# Editing a nanobody against ribosomal protein L22

The target was 50S ribosomal protein L22 from a Candidatus Aenigmatarchaeota archaeon.

Target sequence: MKTAIAKVTNAAISLKTSRLLLKEIKGKKVGSAKKLLEGMISKKRDIDGQYHTKTTKEILDIVKSAEANAKNKTMNVDRLFIRNARADKAEKRMLAKSRTPHRGRIGKSASIEIVVEER

Starting nanobody, numbered sequentially: EVQLVESGGGLVQAGGSLGLSCSASGLTDSIQSMGWYRQAPGKQREFVARIYLKGLTFYADTVKGRFTISRDNAKNTVYLQMNSLKPEDTAVYYCSSIDVDNERYWGQGTLVTVSS

The predicted pose of the binder on its target:
Amino acid sequence: MKTAIAKVTNAAISLKTSRLLLKEIKGKKVGSAKKLLEGMISKKRDIDGQYHTKTTKEILDIVKSAEANAKNKTMNVDRLFIRNARADKAEKRMLAKSRTPHRGRIGKSASIEIVVEER
Amino acid sequence: EVQLVESGGGLVQAGGSLGLSCSASGLTDSIQSMGWYRQAPGKQREFVARIYLKGLTFYADTVKGRFTISRDNAKNTVYLQMNSLKPEDTAVYYCSSIDVDNERYWGQGTLVTVSS
């Protein structure tokens, strides 16, 4: 069974939101997953309250990368499914207790891996 | 085609709670998300909450912490638990669904009145 992978490490996106989005797309055809994610980010001012678009766009780009990698392996993209999709806690810089405030405390960083397979 | 029927609207005192439900029928296998919107007299319809098949939820800032959306996939039903209700929550509440083709469907609405 042919597979292709796309991985991004240390993306500046929410781990919690990423896991929920990835859960929604796991097992879908790649085309259907892209359509779902695009629908979530389609209009900035629609009535749906779509202001979580940064994380959604990042995941969409990773799905597109997995699809491109599959195409390079001569897989049929019309038969691609998302086999695995996971977000892991990226290495956080542990802020030592300090008298100096830290700009940009990085509390939200995630590494994303998406595996697609031809079925 | 999807048909949506809301229920649970009514009159409630400020500070009270009310639960709404929305049942979907028809081509329900195509539904990707369901949600709630509301329209007060003289105002534009506004987003309240949305839930996707596997539990991803979004809330409008004005209801976050007070309202909870949930769904029962076996019954094709979405629920909105509204707590700590305010007179400003008075509106007709509409159920909506979006299918796999990003087509939107609406229910006919249920009136919620919050008295002070």

All structures, and every verdict on whether an edit helped, hurt or made no difference, were computed rather than measured.

## 1. Y52H + R104N

The binder's Y52, in CDR2, lay against target E24, L36 and M40, while R104, in CDR3, had no stable contact. Predicted binding after Y52H + R104N was sharply reduced, and the nanobody could no longer be placed reliably. Shrinking the well-packed tyrosine was the likelier cause, though the edits were not separated.

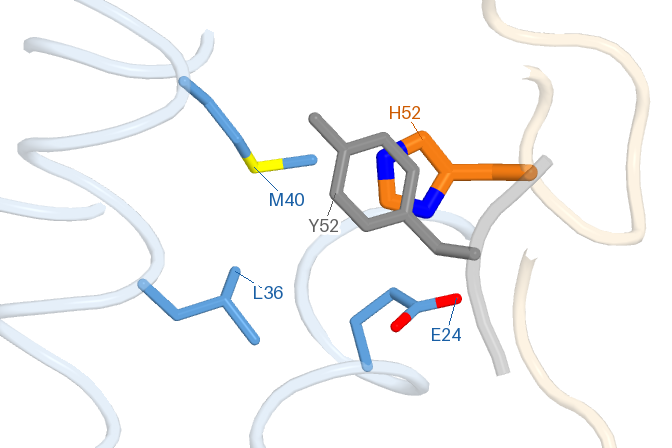
Y52H, with the old side chain in gray, the new one in orange, and target E24, L36 and M40 in blue. Each close-up shows one of several predicted models, with close polar atoms joined by dashes; the discussion ignores those that don't recur across predictions.

## 2. L56R

In CDR2, L56 touched target L20, L21, E24 and M40 and made a backbone hydrogen bond to E24. Given L56R, the variant was expected to fall far short of the parent sequence. No dependable binding mode emerged, probably because this largely hydrophobic patch could not accommodate a long, charged side chain.

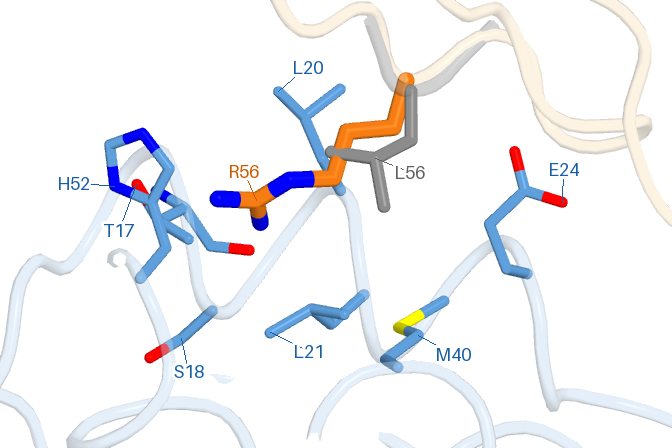
L56R laid onto the parent's pose, near target L20, L21, E24 and M40.

## 3. L56M

The same binder leucine, on the same greasy patch, became methionine. Modelled affinity was similar to that of the parent sequence, so leucine stayed. M56 kept the backbone bond and the contacts with target L20, L21 and E24, but not M40. Another nonpolar side chain could apparently do much the same job.

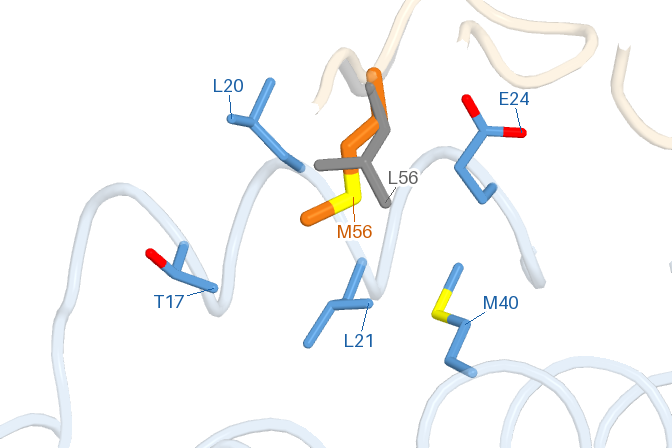
L56M among target L20, L21, E24 and M40.

## 4. S30T + K54G

S30, in CDR1, had no consistent partner. K54, in CDR2, rested against target K23 and E24, hydrogen-bonded to the backbones of K23 and K26, and made a backbone bond to E24. The pair was predicted to be detrimental.

T30 found no steady partner either, G54 made only backbone bonds to target K23 and E24, and the binder's L53 lost its own bond to E24. Glycine may have both removed useful packing and loosened the loop, although S30T could have contributed.

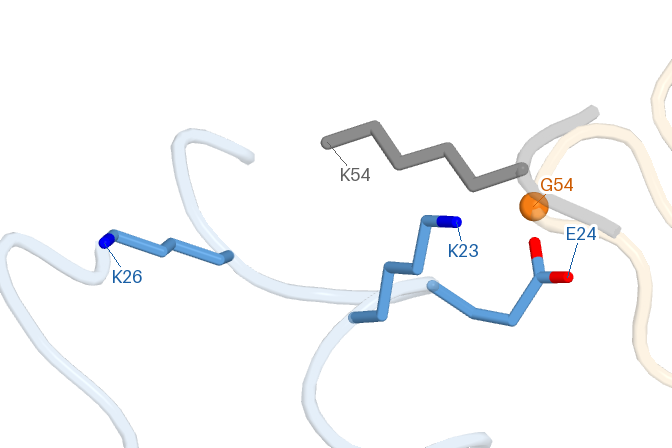
K54G beside target K23, E24 and K26.

## 5. N102R

The CDR3 residue N102 only grazed target K35 and G39. After N102R, computed binding was reduced. The arginine formed a salt bridge with target E38, while the binder's D101 lost its bridge to K35. The larger side chain may have disturbed the loop more than its new charge pair could repay.

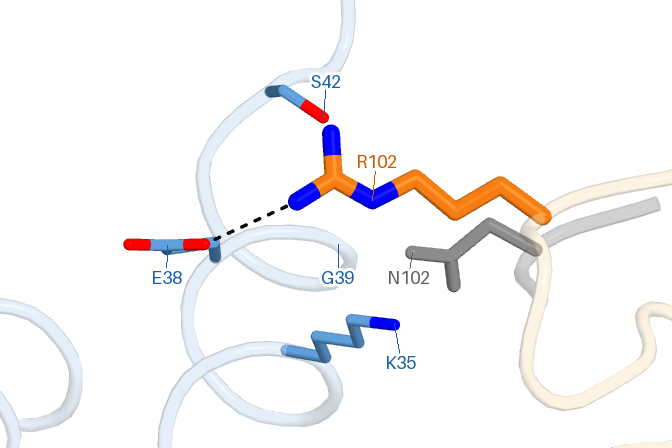
N102R near target K35, E38, G39 and S42.

## 6. Y52R

Arginine replaced the binder tyrosine that covered target E24, L36 and M40. This variant was expected to bind much more weakly than the parent sequence, and its position on the target became uncertain. Arginine could in principle pair with E24, but it was probably a poor substitute for an aromatic ring against L36 and M40.

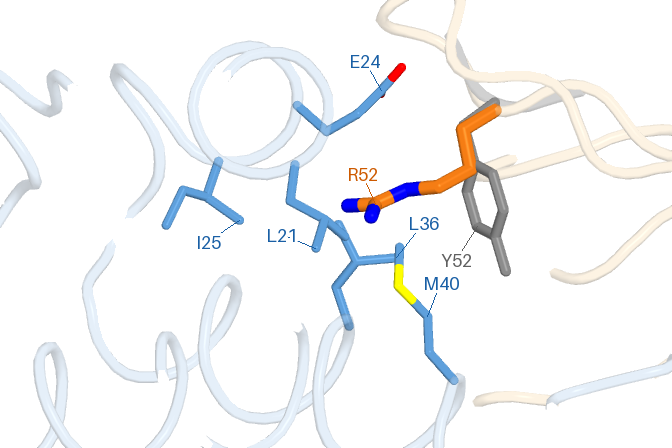
Y52R laid onto the parent's pose, near target E24, L36 and M40.

## 7. Y52L + L53H

The binder's Y52 contacted target E24, L36 and M40, and its neighbour L53 made only a backbone bond to E24. Predicted affinity for the double variant was lower than for the parent sequence.

L52 reached E24 and M40 but not L36, H53 kept the backbone bond, and the binder's F58 picked up M40. Leucine seemed greasy enough to hold the site without covering it fully, though the histidine's share of the loss was unknown.

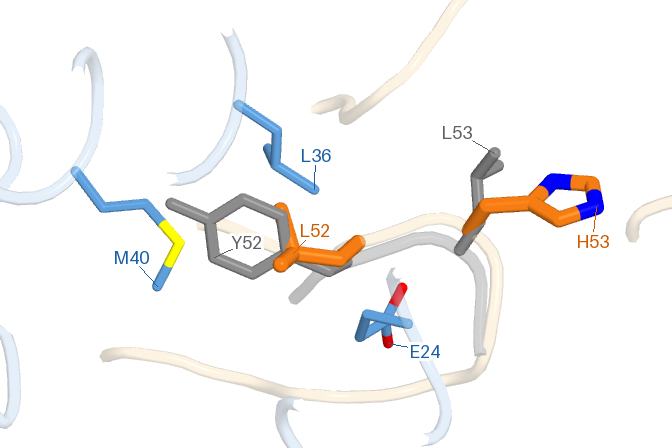
Y52L + L53H with target E24, L36 and M40.

## 8. Y52W

This edit enlarged the binder's ring facing target E24, L36 and M40. It was predicted to be strongly detrimental, and no convincing complex formed. Aromatic character alone was apparently not enough, and tryptophan may have been too bulky for the space.

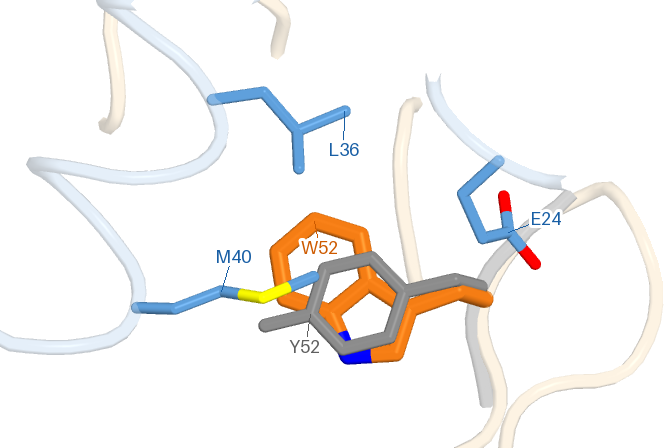
Y52W with target E24, L36 and M40.

## 9. R50H + Y52W

Tryptophan again replaced the tyrosine over target E24, L36 and M40, this time alongside an edit at R50, a CDR2 residue without a lasting contact. Modelled binding dropped steeply, and the placement was again unreliable. Since Y52W had done the same alone, R50H evidently offered no rescue.

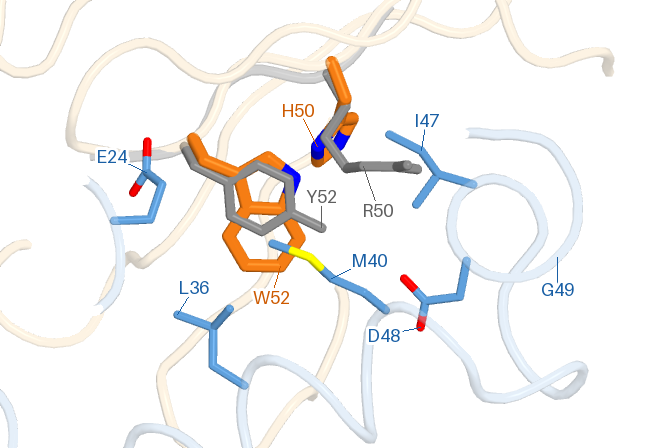
R50H + Y52W with target E24, L36, M40, I47, D48 and G49.

## 10. L53E

The binder's L53 engaged the target only through its backbone bond to E24. Given L53E, the variant was expected to surpass the parent sequence, and it became the new parent. E53 kept that bond and added a salt bridge to K28, in a target loop. The gain probably came from giving an idle side chain a complementary charge.

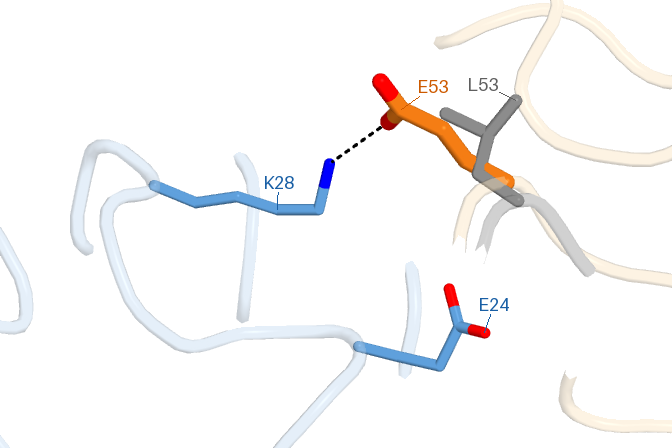
L53E beside target E24 and K28.

## 11. L56I + V100N

In the new parent sequence, L56 touched target L20 and E24 and still made its backbone bond, while V100, in CDR3, merely brushed K35. Computed affinity with L56I + V100N was higher, and both edits were carried forward.

I56 kept the backbone bond and contacted target L20, L21, E24, M40 and Y51. N100 hydrogen-bonded to target K28 and settled against S32, making a backbone bond there. Elsewhere, the binder's F58 gained target G49, and K54 lost its bond to target K26. Fuller hydrophobic packing and new polar bonds were both plausible reasons, but neither edit was tested alone.

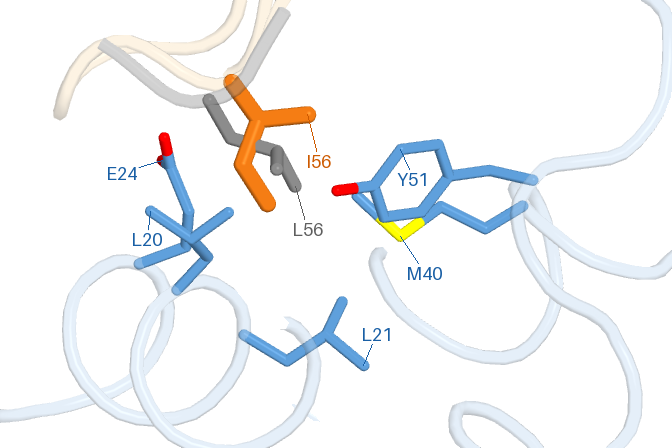
L56I among target L20, L21, E24, M40 and Y51.

## 12. Y52D

A short, acidic side chain replaced the binder tyrosine on target E24, L36 and M40. The edit was predicted to be highly detrimental.

The nanobody shifted, leaving D52 just skimming target K28. The binder's R50 formed a salt bridge with target E24, but Q32 lost target L36 and E53 lost its backbone bond to E24. Missing ring packing and repulsion from E24 probably drove the rearrangement.

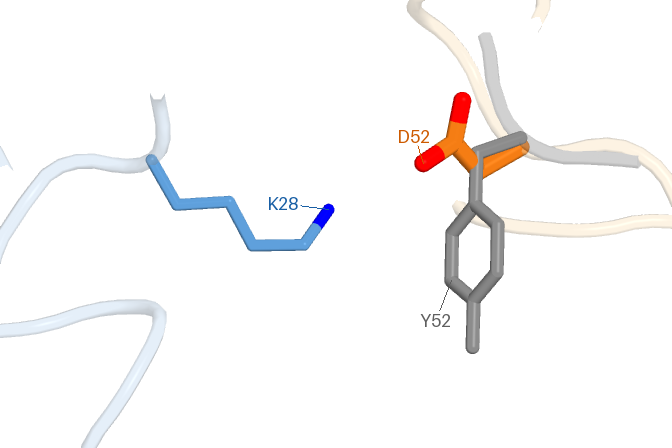
Y52D near target K28, with the parent binder laid onto the new pose.

## 13. Q32M + F58Y

Q32, in CDR1, touched target L36, and F58, in CDR2, lay against target G49 and Y51. Predicted binding after these edits was greatly reduced.

M32 kept L36, but Y58 retained only Y51. The binder's I56 lost target M40 and Y51, and N100 lost its bond to K28, although K54 regained bonds to the target backbone at K23 and K26. The added hydroxyl may have upset packing around I56, but Q32M could equally have been responsible.

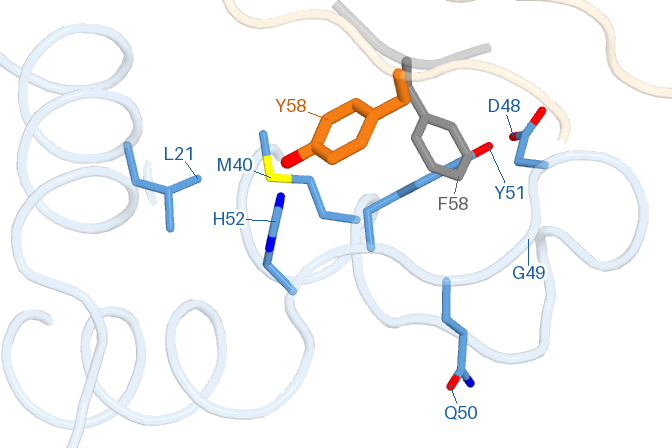
F58Y near target M40, D48, G49 and Y51.

## 14. D101E

D101, in CDR3, formed a salt bridge with target K35. With D101E, the variant was expected to roughly equal the parent sequence, and it was not adopted. E101 made the same bridge, suggesting that the flexible lysine could accommodate either length of acid.

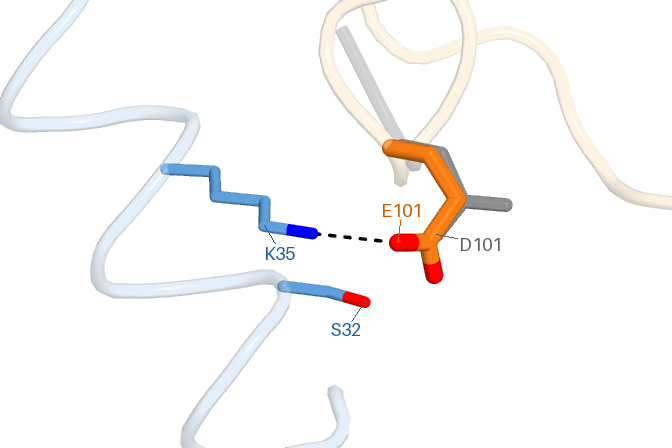
D101E beside target S32 and K35.

## 15. N102Y

By now the binder's N102 rested against target K35 and hydrogen-bonded to its backbone. Modelled affinity with N102Y was far lower than for the parent sequence. Y102 touched target K35 and G39 without that hydrogen bond, and the binder's D101 lost its salt bridge. As with arginine, a bulky side chain seemed to fit poorly here.

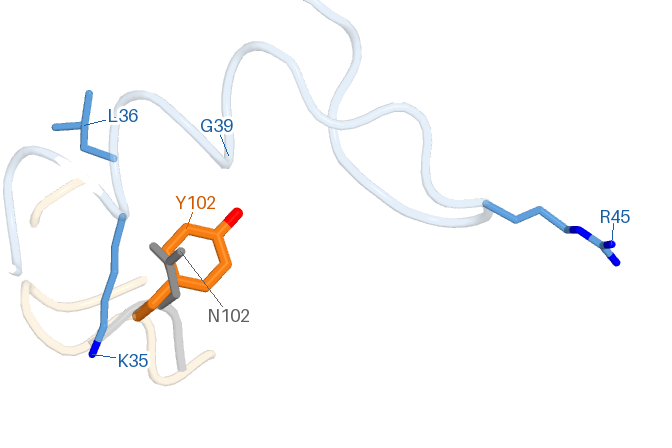
N102Y near target K35, L36, G39 and R45.

## 16. F58T

Threonine replaced the binder phenylalanine that lay against G49 and Y51 in a target loop. The edit was predicted to be beneficial and was kept.

T58 held both contacts, and the framework residue F47 gained target G49. The smaller side chain may have eased crowding, but the contacts did not clearly explain the gain. The bridge between binder D101 and target K35 vanished here too, so its loss alone probably did not account for the results at position 102.

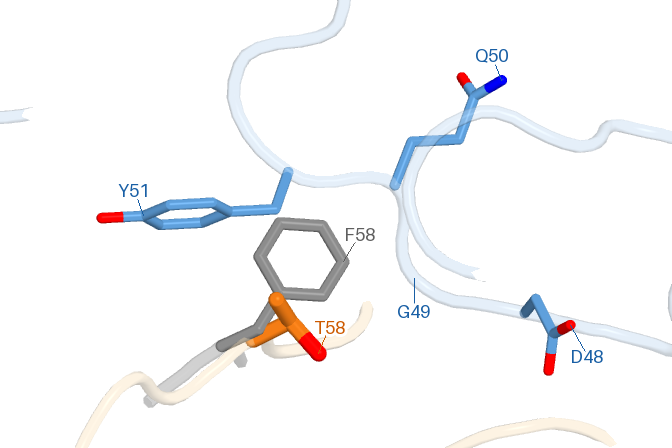
F58T with target D48, G49, Q50 and Y51.

## What the target wants from a binder

The best design carried L53E + L56I + F58T + V100N. It was predicted to bind far better than the starting nanobody, with a confidently modelled interface.

Final sequence: EVQLVESGGGLVQAGGSLGLSCSASGLTDSIQSMGWYRQAPGKQREFVARIYEKGITTYADTVKGRFTISRDNAKNTVYLQMNSLKPEDTAVYYCSSIDNDNERYWGQGTLVTVSS

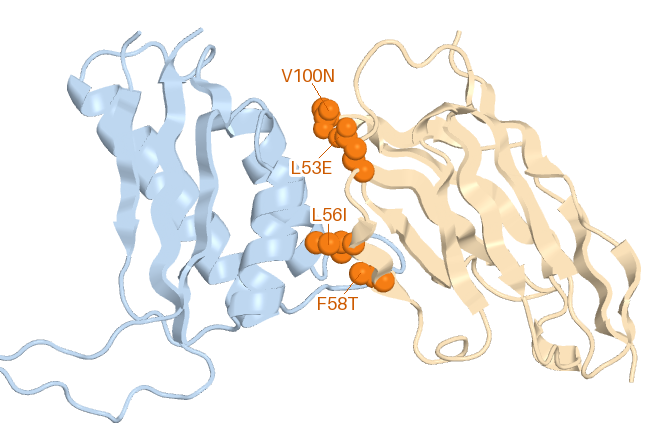
The final complex, with the target in pale blue, the binder in pale orange, and side chains that differ from the start as orange spheres.

The predictions favored an interface built on CDR2, with binder residues 53 to 56 all making backbone bonds to target E24. Tyrosine at 52, covering target E24, L36 and M40, outperformed every replacement tried. The preferred neighbours were glutamate at 53 to pair with target K28, lysine at 54 against target K23 and E24, and a nonpolar residue at 56 for the patch around target L20, L21 and M40. At 58, compact threonine did better than phenylalanine.

In CDR3, the favored design had small polar residues: N100 against target K28 and S32, though its benefit was never separated from that of I56, and N102 against target K35. Binder Q32 touched target L36, while binder Y37, F47 and R50 held the target loop from I47 to G49, with R50 forming a salt bridge to D48. The salt bridge from binder D101 appeared dispensable.

The predictions argued against charge or extra bulk at binder position 52, arginine at 56, large side chains at 102 and, less certainly, glycine at 54.